The target is large ribosomal subunit protein uL24.

Target sequence: MRLRVGDRVKVITGKDVGQVSRISRVIPKMNKVIVEGVNTARRHQRPQSGTMQGGIIDKDMPIDASNVMIVCEECGPTKVGKRFDDRGKHRVCRKCGGDL

Starting nanobody, numbered sequentially along the chain: EVQLVESGGGVVQPGGSLRLSCAASGFTISSYTMYWYRQAAGIERELIASIYRKGYKDYVDSVKGRFTISRDNSENTMYLQMNSLRAEDTGLYYCAKYESPSGGRRGSGRLDPDVWGQGTLVTVSS

Computed backbone of the complex, before any changes:
């Protein structure tokens, strides 16, 4: 997977399409990411004892990595390219060649 | 001190137009990715328009074709021209600055934009 925790991404499909936020978690084996404030689900947490009150929490659920594009701060949403140089292989913006 | 001040909000009839302004101080507006967000009552803040350092503009589908983001570097001000306004456009509109002046390498990886204005209210009522 070319996406990393901390990457800024634009959601390109689904109900949150157009939103830009940061990846908080990458799940490579399922090709999924968790993006802050995207695909949020409401969940009831049940208490373990009858005296503790349960609560409602919002949780950002995984989305397919293909549903997002990385954001280049120069160019906007872009595709990930690769460059080989003295530092080895690294990610670049396919539009401008700048590091990602 | 870095500040953003939104203005230009008001009450308008459906089909009407408004132009919002975002005056920036303490930084050069063209050196950063700039955003417009809006927030309707009871709803999370929604990104609606972006302008990137090289001038690429991006919009959510709900405003595409009706809203235009722009900036005037000589006045250090960003604008949102809103045409064909609808009731669902009602809300508090914020401009926001995202971090680093460096290209892609220094994208913050932090949470939200690091500077926000106080917002300007747009009400579209029939």
């Amino acid at each position: 997977m070319r996406l990393r925790v901390g990457d800024r991404v634009k959601v390109i499909t689904g109900k949150d399409v157009g939103q830009v936020s940061r990846i908080s978690r990458v799940i490579p084996k399922m090709n999924k990411v968790i993006v802050e404030g995207v695909n949020t689900a409401r969940r009831h947490q049940r208490p373990q004892s009858g005296t503790m009150q349960g609560g409602i929490i919002d949780k950002d659920m995984p989305i397919d990595a293909s549903n997002v594009m990385i954001v280049c701060e120069e160019c906007g949403p872009t595709k990930v390219g690769k460059r080989f140089d003295d530092r080895g292989k690294h990610r670049v913006c396919r539009k401008c060649g700048g590091d990602l | 001190e870095v500040q953003l001040v939104e203005s230009g909000g008001g009450v308008v009839q459906p089909g009407g137009s408004l132009r919002l302004s975002c005056a920036a101080s303490g930084f050069t507006i063209s050196s950063y990715t700039m955003y417009w967000y809006r927030q309707a009552a009871g709803i999370e803040r929604e990104l609606i328009a972006s302008i990137y350092r090289k001038g690429y503009k991006d919009y959510v589908d709900s405003v595409k074709g009706r809203f235009t983001i722009s900036r005037d570097n000589s006045e250090n001000t960003m604008y949102l021209q809103m045409n064909s306004l609808r009731a669902e456009d009602t809300g508090l509109y914020y401009c926001a600055k995202y971090e680093s002046p460096s290209g892609g390498r220094r994208g913050s990886g932090r949470l939200d934009p690091d500077v926000w204005g106080q917002g300007t209210l747009v009400t579209v009522s029939s």

All structures and binding changes here are computed predictions, and none has been checked by measurement.

What happens if the binder's CDR3 loop takes S to G at position 100 and P to S at position 101?

Prediction: Computed binding goes up, and both substitutions are kept. Neither position holds a steady contact with the target before or after, so contacts do not explain the gain. Adding glycine and removing proline may let the loop settle more comfortably.

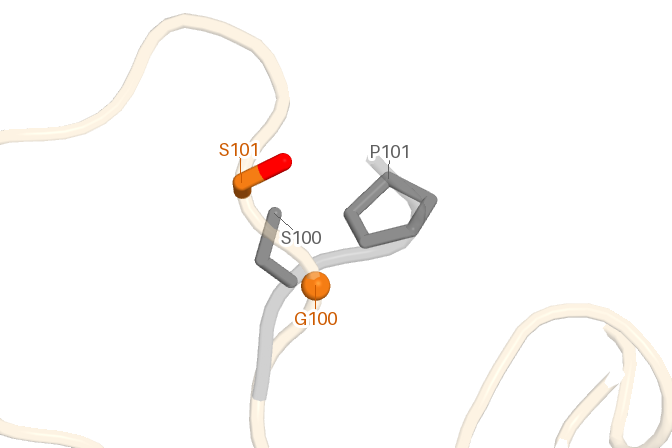
S to G at position 100 and P to S at position 101, with old side chains gray, new ones orange, and no target residue (blue in close-ups) near enough to draw. In every panel, a dashed line is a polar contact in that particular model; the text goes by what most predictions agree on, which may be fewer bonds.

Staying in CDR3, what about E to V at position 99, R to M at position 110 and D to L at position 112?

Prediction: This mutant scores above the best design so far and replaces it. R110 has no steady partner, whereas M110 lies against the target's D16, Q19, S21 and G37, a patch that may suit a flexible, uncharged side chain. The binder's L111 gains packing and a backbone hydrogen bond with target S21, and framework L47 now packs against target Q19.

In exchange, binder D112's salt bridge to target R22 is lost, as is binder Y35's hydrogen bond to target R8. Neither V99 nor L112 makes a steady contact. The new packing plausibly outweighs the losses, but no single substitution can be credited.

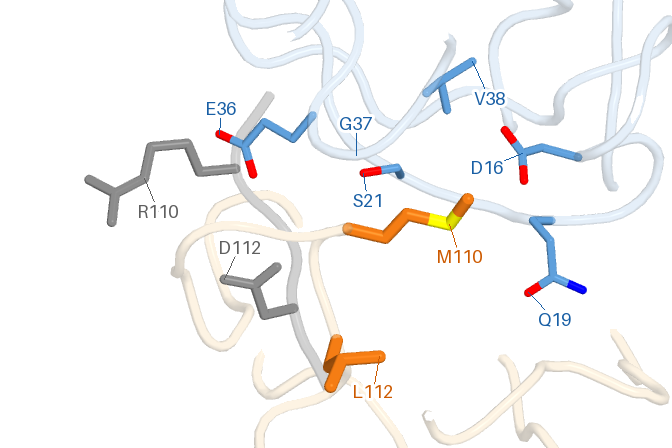
R to M at position 110 and D to L at position 112, with target D16, Q19, S21 and G37.

How does the binder fare with T to N at position 33 in CDR1, plus R to N at position 53 and K to N at position 54 in CDR2?

Prediction: Computed binding goes down sharply, and the mutant cannot be placed reliably on the target. T33 normally hydrogen-bonds to target E73, while R53 and K54 pair their backbones with target E73 and E74. Asparagines remove positive charge beside these glutamates, including R53's salt bridge to E74, which probably contributes.

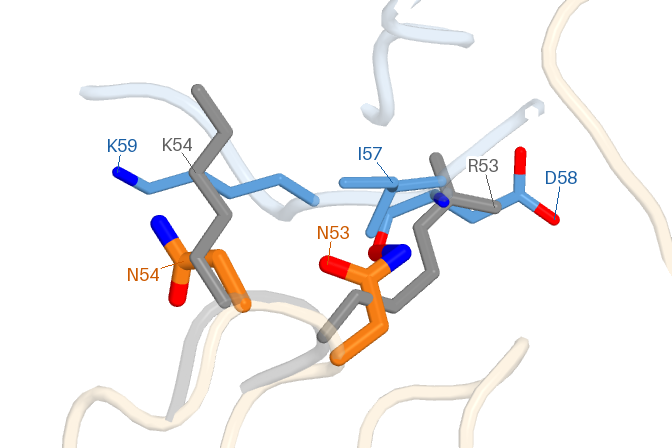
R to N at position 53 and K to N at position 54, with target I57, D58 and K59.

What follows from D to S at position 58 in CDR2, with G to R at position 100 and L to M at position 111 in CDR3?

Prediction: The predicted effect is strongly negative, with no dependable binding arrangement. Serine cannot keep binder D58's salt bridge to target K10. Arginine at 100 brings bulk and like charge near target R8, and methionine may fit target S21 and R22 less well than L111 does. Any of these could matter.

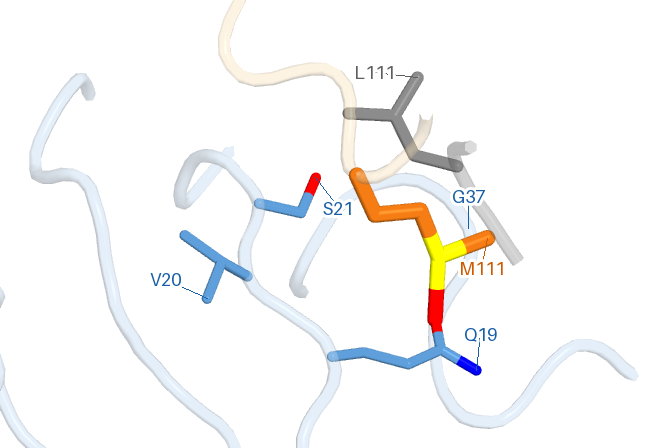
L to M at position 111, with target Q19, V20, S21 and G37.

What if CDR3 takes Y to R at position 98, M to Y at position 110 and L to G at position 111?

Prediction: The mutant scores far below the best design so far, and its contacts are uncertain. Binder Y98 rests against target R8, which an arginine would be expected to repel. Meanwhile, a rigid ring replaces flexible M110, and glycine removes the side chain that covers target S21 and R22.

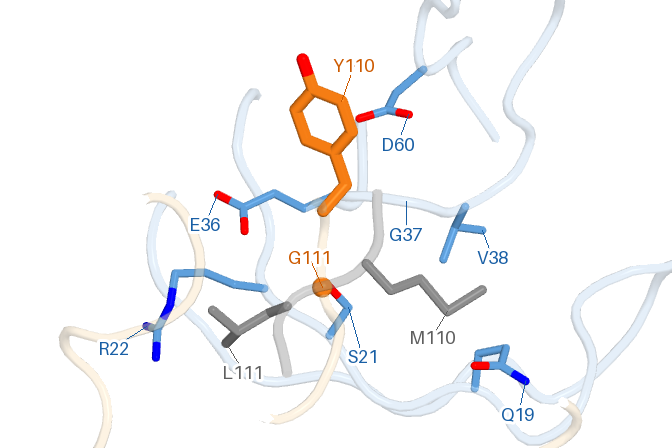
M to Y at position 110 and L to G at position 111, with target Q19, S21, R22 and G37.

Where does binding go with Y to F at position 52 in CDR2 and Y to D at position 98 in CDR3?

Prediction: Computed binding goes down a long way, leaving no trustworthy pose. Binder Y52 lies across target V71, C75, G76 and P77, and phenylalanine keeps its ring but drops the hydroxyl. Aspartate at 98 removes the ring that meets target R8. This pair alone cannot tell us how much each costs.

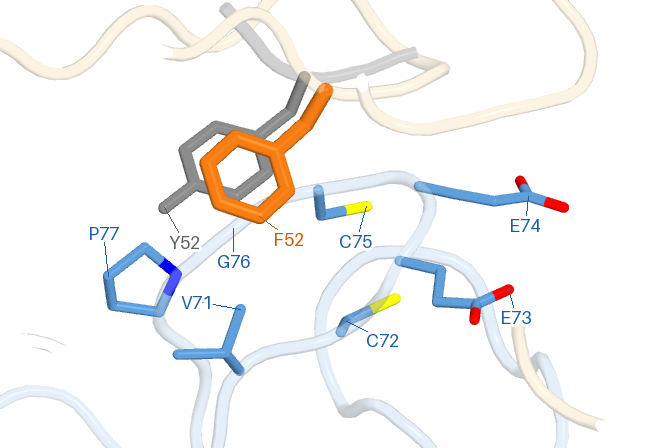
Y to F at position 52, with target V71 through P77.

What does R to L at position 106, in CDR3, do by itself?

Prediction: It has a large negative predicted effect, and the binder's placement becomes unreliable. R106 has no steady target contact, so the contacts offer no explanation. A hydrophobic residue here might change the loop's preferred shape, or the lost charge might matter at a distance.

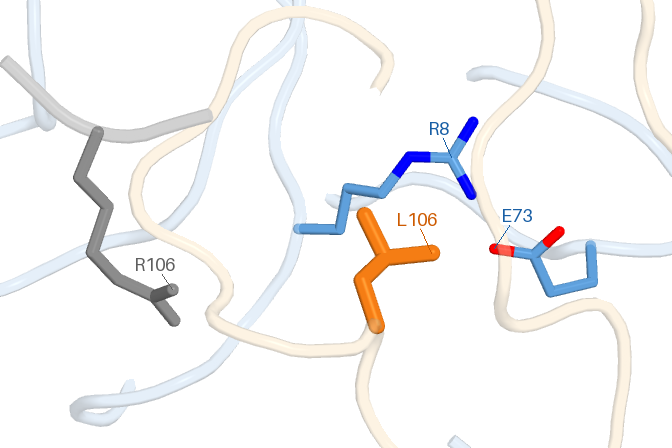
R to L at position 106, with target R8 and E73.

How about three CDR3 neighbours: G to L at position 109, M to D at position 110 and L to V at position 111?

Prediction: This mutant scores far below the best design so far, without a convincing pose. G109 only grazes target E36 and G37, and leucine may crowd them. Aspartate puts negative charge where M110 meets the target's acidic D16, while the shorter valine may reach target S21 and R22 less well.

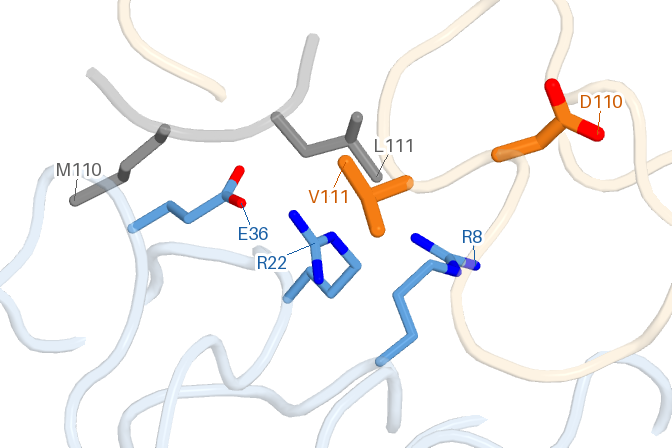
M to D at position 110 and L to V at position 111, with target R8, R22 and E36.

What comes of Y to I at position 56 in CDR2, with S to D at position 101 and M to H at position 110 in CDR3?

Prediction: Computed binding goes down steeply, and the new contacts cannot be trusted. The binder loses the Y56 ring that leans on target C75 and P77, and trades M110 for a stiffer, more polar residue. S101 only brushes target R8. Disturbed packing is a reasonable guess at the cause.

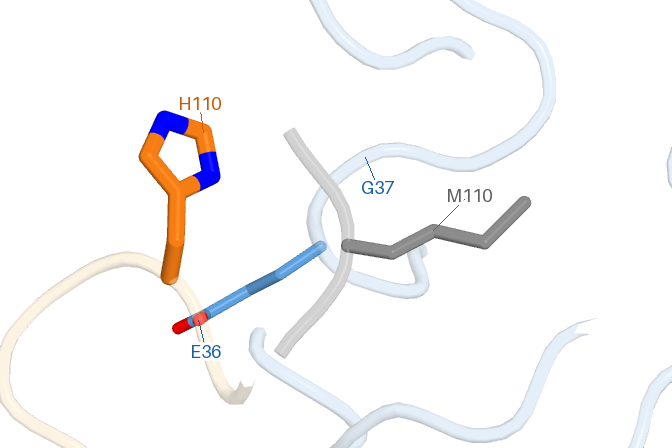
M to H at position 110, with target E36 and G37.

What would you expect from S to R at position 102, in CDR3?

Prediction: The predicted effect is positive, and this mutant becomes the best design so far. S102 has no steady partner, but R102 hydrogen-bonds to the backbone of target G6, presumably helped by its longer reach. The backbones of binder G100, S101 and G103 also hydrogen-bond to target R8 in this design, suggesting that the whole stretch sits more snugly.

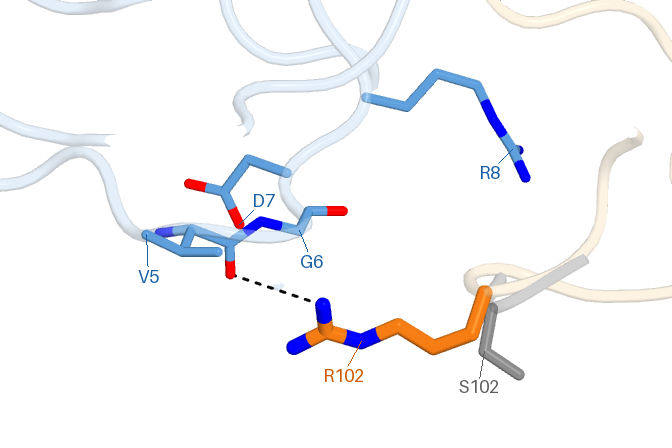
S to R at position 102, with target V5, G6, D7 and R8.

And from T to E at position 33 in CDR1, together with G to S at position 109 in CDR3?

Prediction: Computed binding goes down heavily, and no clear pose emerges. Binder T33 hydrogen-bonds to both the backbone and side chain of target E73, so glutamate there would likely set one acid against another. Serine at 109 could also restrict the loop beside target E36 and G37.

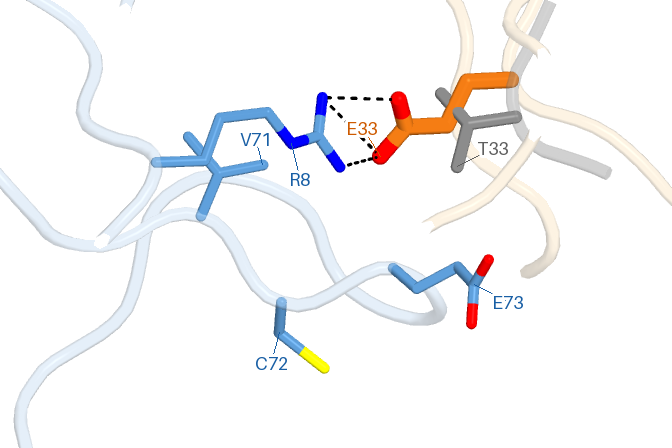
T to E at position 33, with target R8, V71, C72 and E73.

What happens when Y to D at position 98 is paired with R to L at position 106?

Prediction: The pair scores far below the best design so far, with an uncertain placement. CDR3 loses its ring against target R8, along with an arginine that makes no steady contact. Since leucine at 106 is already unfavorable alone in an earlier design, the aspartate's share remains unclear.

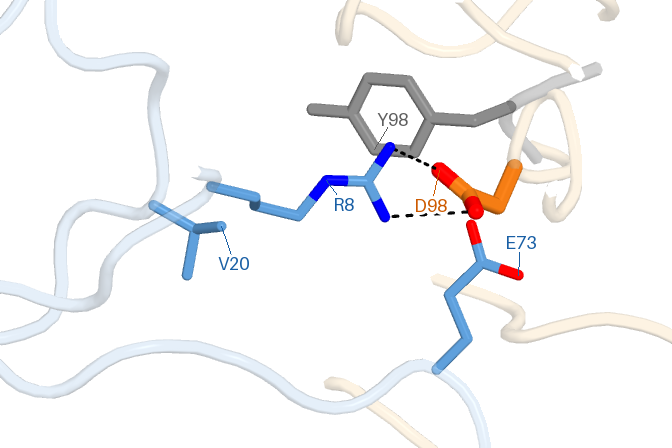
Y to D at position 98, with target R8, V20 and E73.

How does CDR3 respond to Y to E at position 98 and M to N at position 110?

Prediction: The predicted effect is large and negative, and the complex has no reliable geometry. Glutamate could in principle pair with target R8, but it lacks tyrosine's flat face. Asparagine is shorter and more polar than methionine, and may fail to span target D16, Q19, S21 and G37.

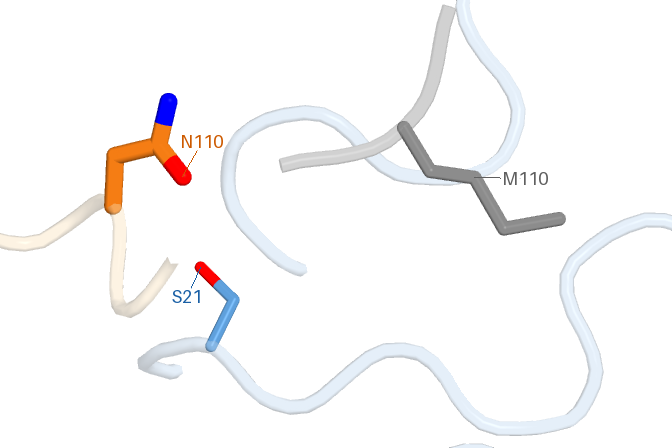
M to N at position 110, with target S21.

What about S to G at position 108, also in CDR3?

Prediction: Computed binding is essentially unchanged, and the best design so far keeps its serine. Neither residue contacts the target steadily, so the small side chain appears to contribute little.

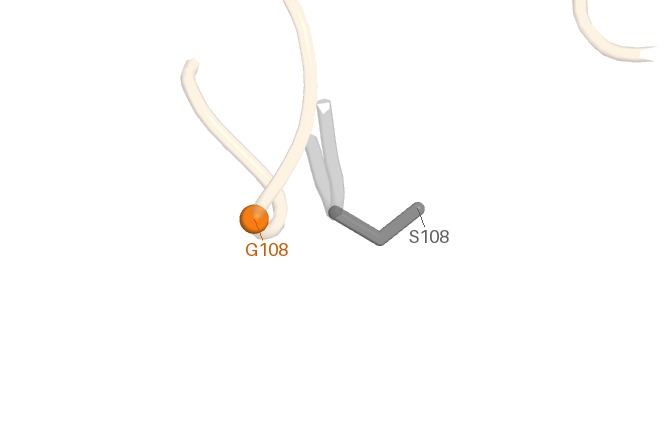
S to G at position 108, with no target residue near enough to draw.

What if we combine Y to H at position 52 and D to Q at position 58 in CDR2 with L to E at position 111 in CDR3?

Prediction: The mutant scores far below the best design so far and finds no dependable pose. Histidine offers a smaller, more polar ring to the target patch around V71 and P77. Glutamine gives up the salt bridge to target K10, and glutamate replaces the leucine lying on target S21 and R22. Their effects cannot be separated.

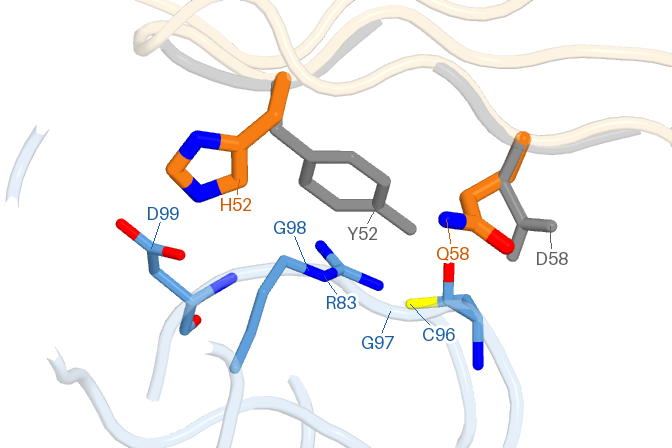
Y to H at position 52 and D to Q at position 58, with target R83 and C96 through D99.

What does Y to D at position 98 do alone?

Prediction: Computed binding goes down sharply, and the pose becomes uncertain. This time the cost belongs to a single substitution. An acid near target R8 looks attractive on paper, but the result suggests that a short carboxylate cannot replace the packing of an aromatic ring against that arginine.

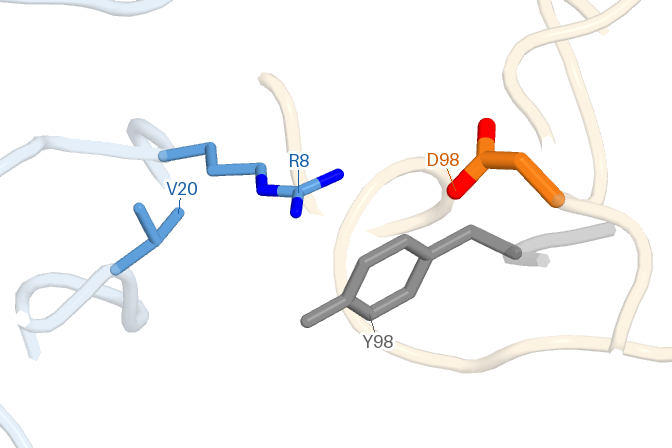
Y to D at position 98, with target R8 and V20.

And if Y to D at position 98 comes with G to S at position 100?

Prediction: The predicted effect is again strongly negative, with no reliable placement. Restoring serine might disturb the backbone hydrogen bond between binder G100 and target R8, but the substitution at 98 is enough to account for the drop.

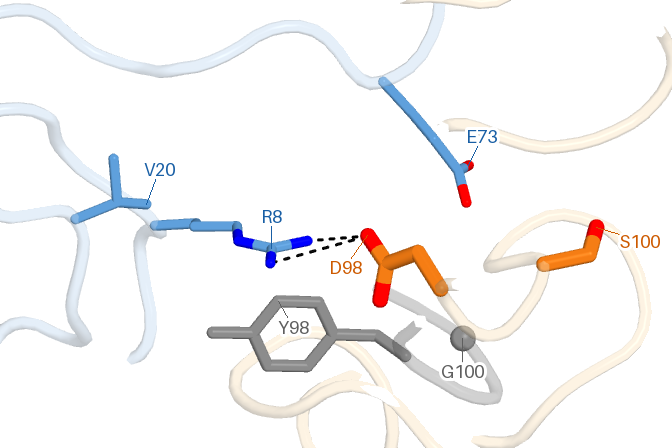
Y to D at position 98 and G to S at position 100, with target R8, V20 and E73.

How does Y to F at position 52 fare on its own?

Prediction: It scores far below the best design so far, and its position on the target is uncertain. Phenylalanine keeps the ring that covers target V71, C75, G76 and P77, and Y52 shows no hydrogen bond to the target. The hydroxyl seems to matter for a reason these contacts do not reveal.

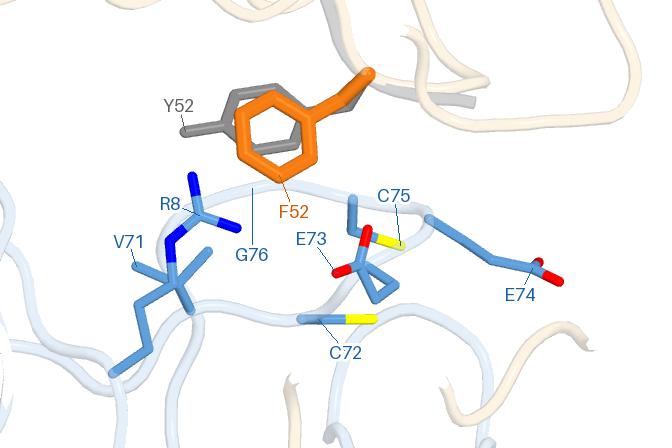
Y to F at position 52, with target R8 and V71 through G76.

The best design overall scores far above the starting nanobody. Its substitutions all lie in CDR3: E to V at position 99, S to G at position 100, P to S at position 101, S to R at position 102, R to M at position 110 and D to L at position 112.

Final sequence: EVQLVESGGGVVQPGGSLRLSCAASGFTISSYTMYWYRQAAGIERELIASIYRKGYKDYVDSVKGRFTISRDNSENTMYLQMNSLRAEDTGLYYCAKYVGSRGGRRGSGMLLPDVWGQGTLVTVSS

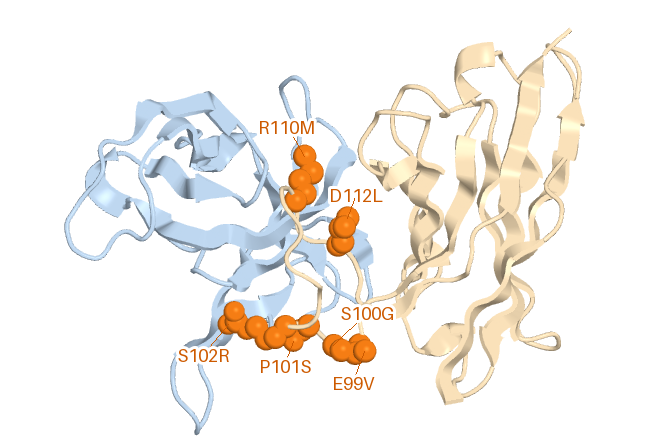
The whole final complex, with the target pale blue, the binder pale orange, and side chains that differ from the start as orange spheres.

So what does this target want from a binder? The predictions favor complementary polar partners for its charged residues: threonine at binder position 33 for target E73, basic residues at 53 and 54 beside target E74, and aspartate at 58 for target K10. They favor tyrosines at 52 and 56 over the target's C75 and P77, and at 98 against target R8. Single substitutions support Y52 and Y98, while the other preferences are inferred from combined ones. Framework L47 and V60 cover target G18 to V20, though alternatives there are untested.

In CDR3, the predictions favor small residues at 100 and 101 whose backbones meet target R8, and arginine at 102 reaching target G6. They also favor methionine at 110 and leucine at 111, giving uncharged packing around target S21. They argue against trading Y98 for an acid, stripping the hydroxyl from Y52, or replacing R106 with leucine, even though that arginine has no steady contact with the target.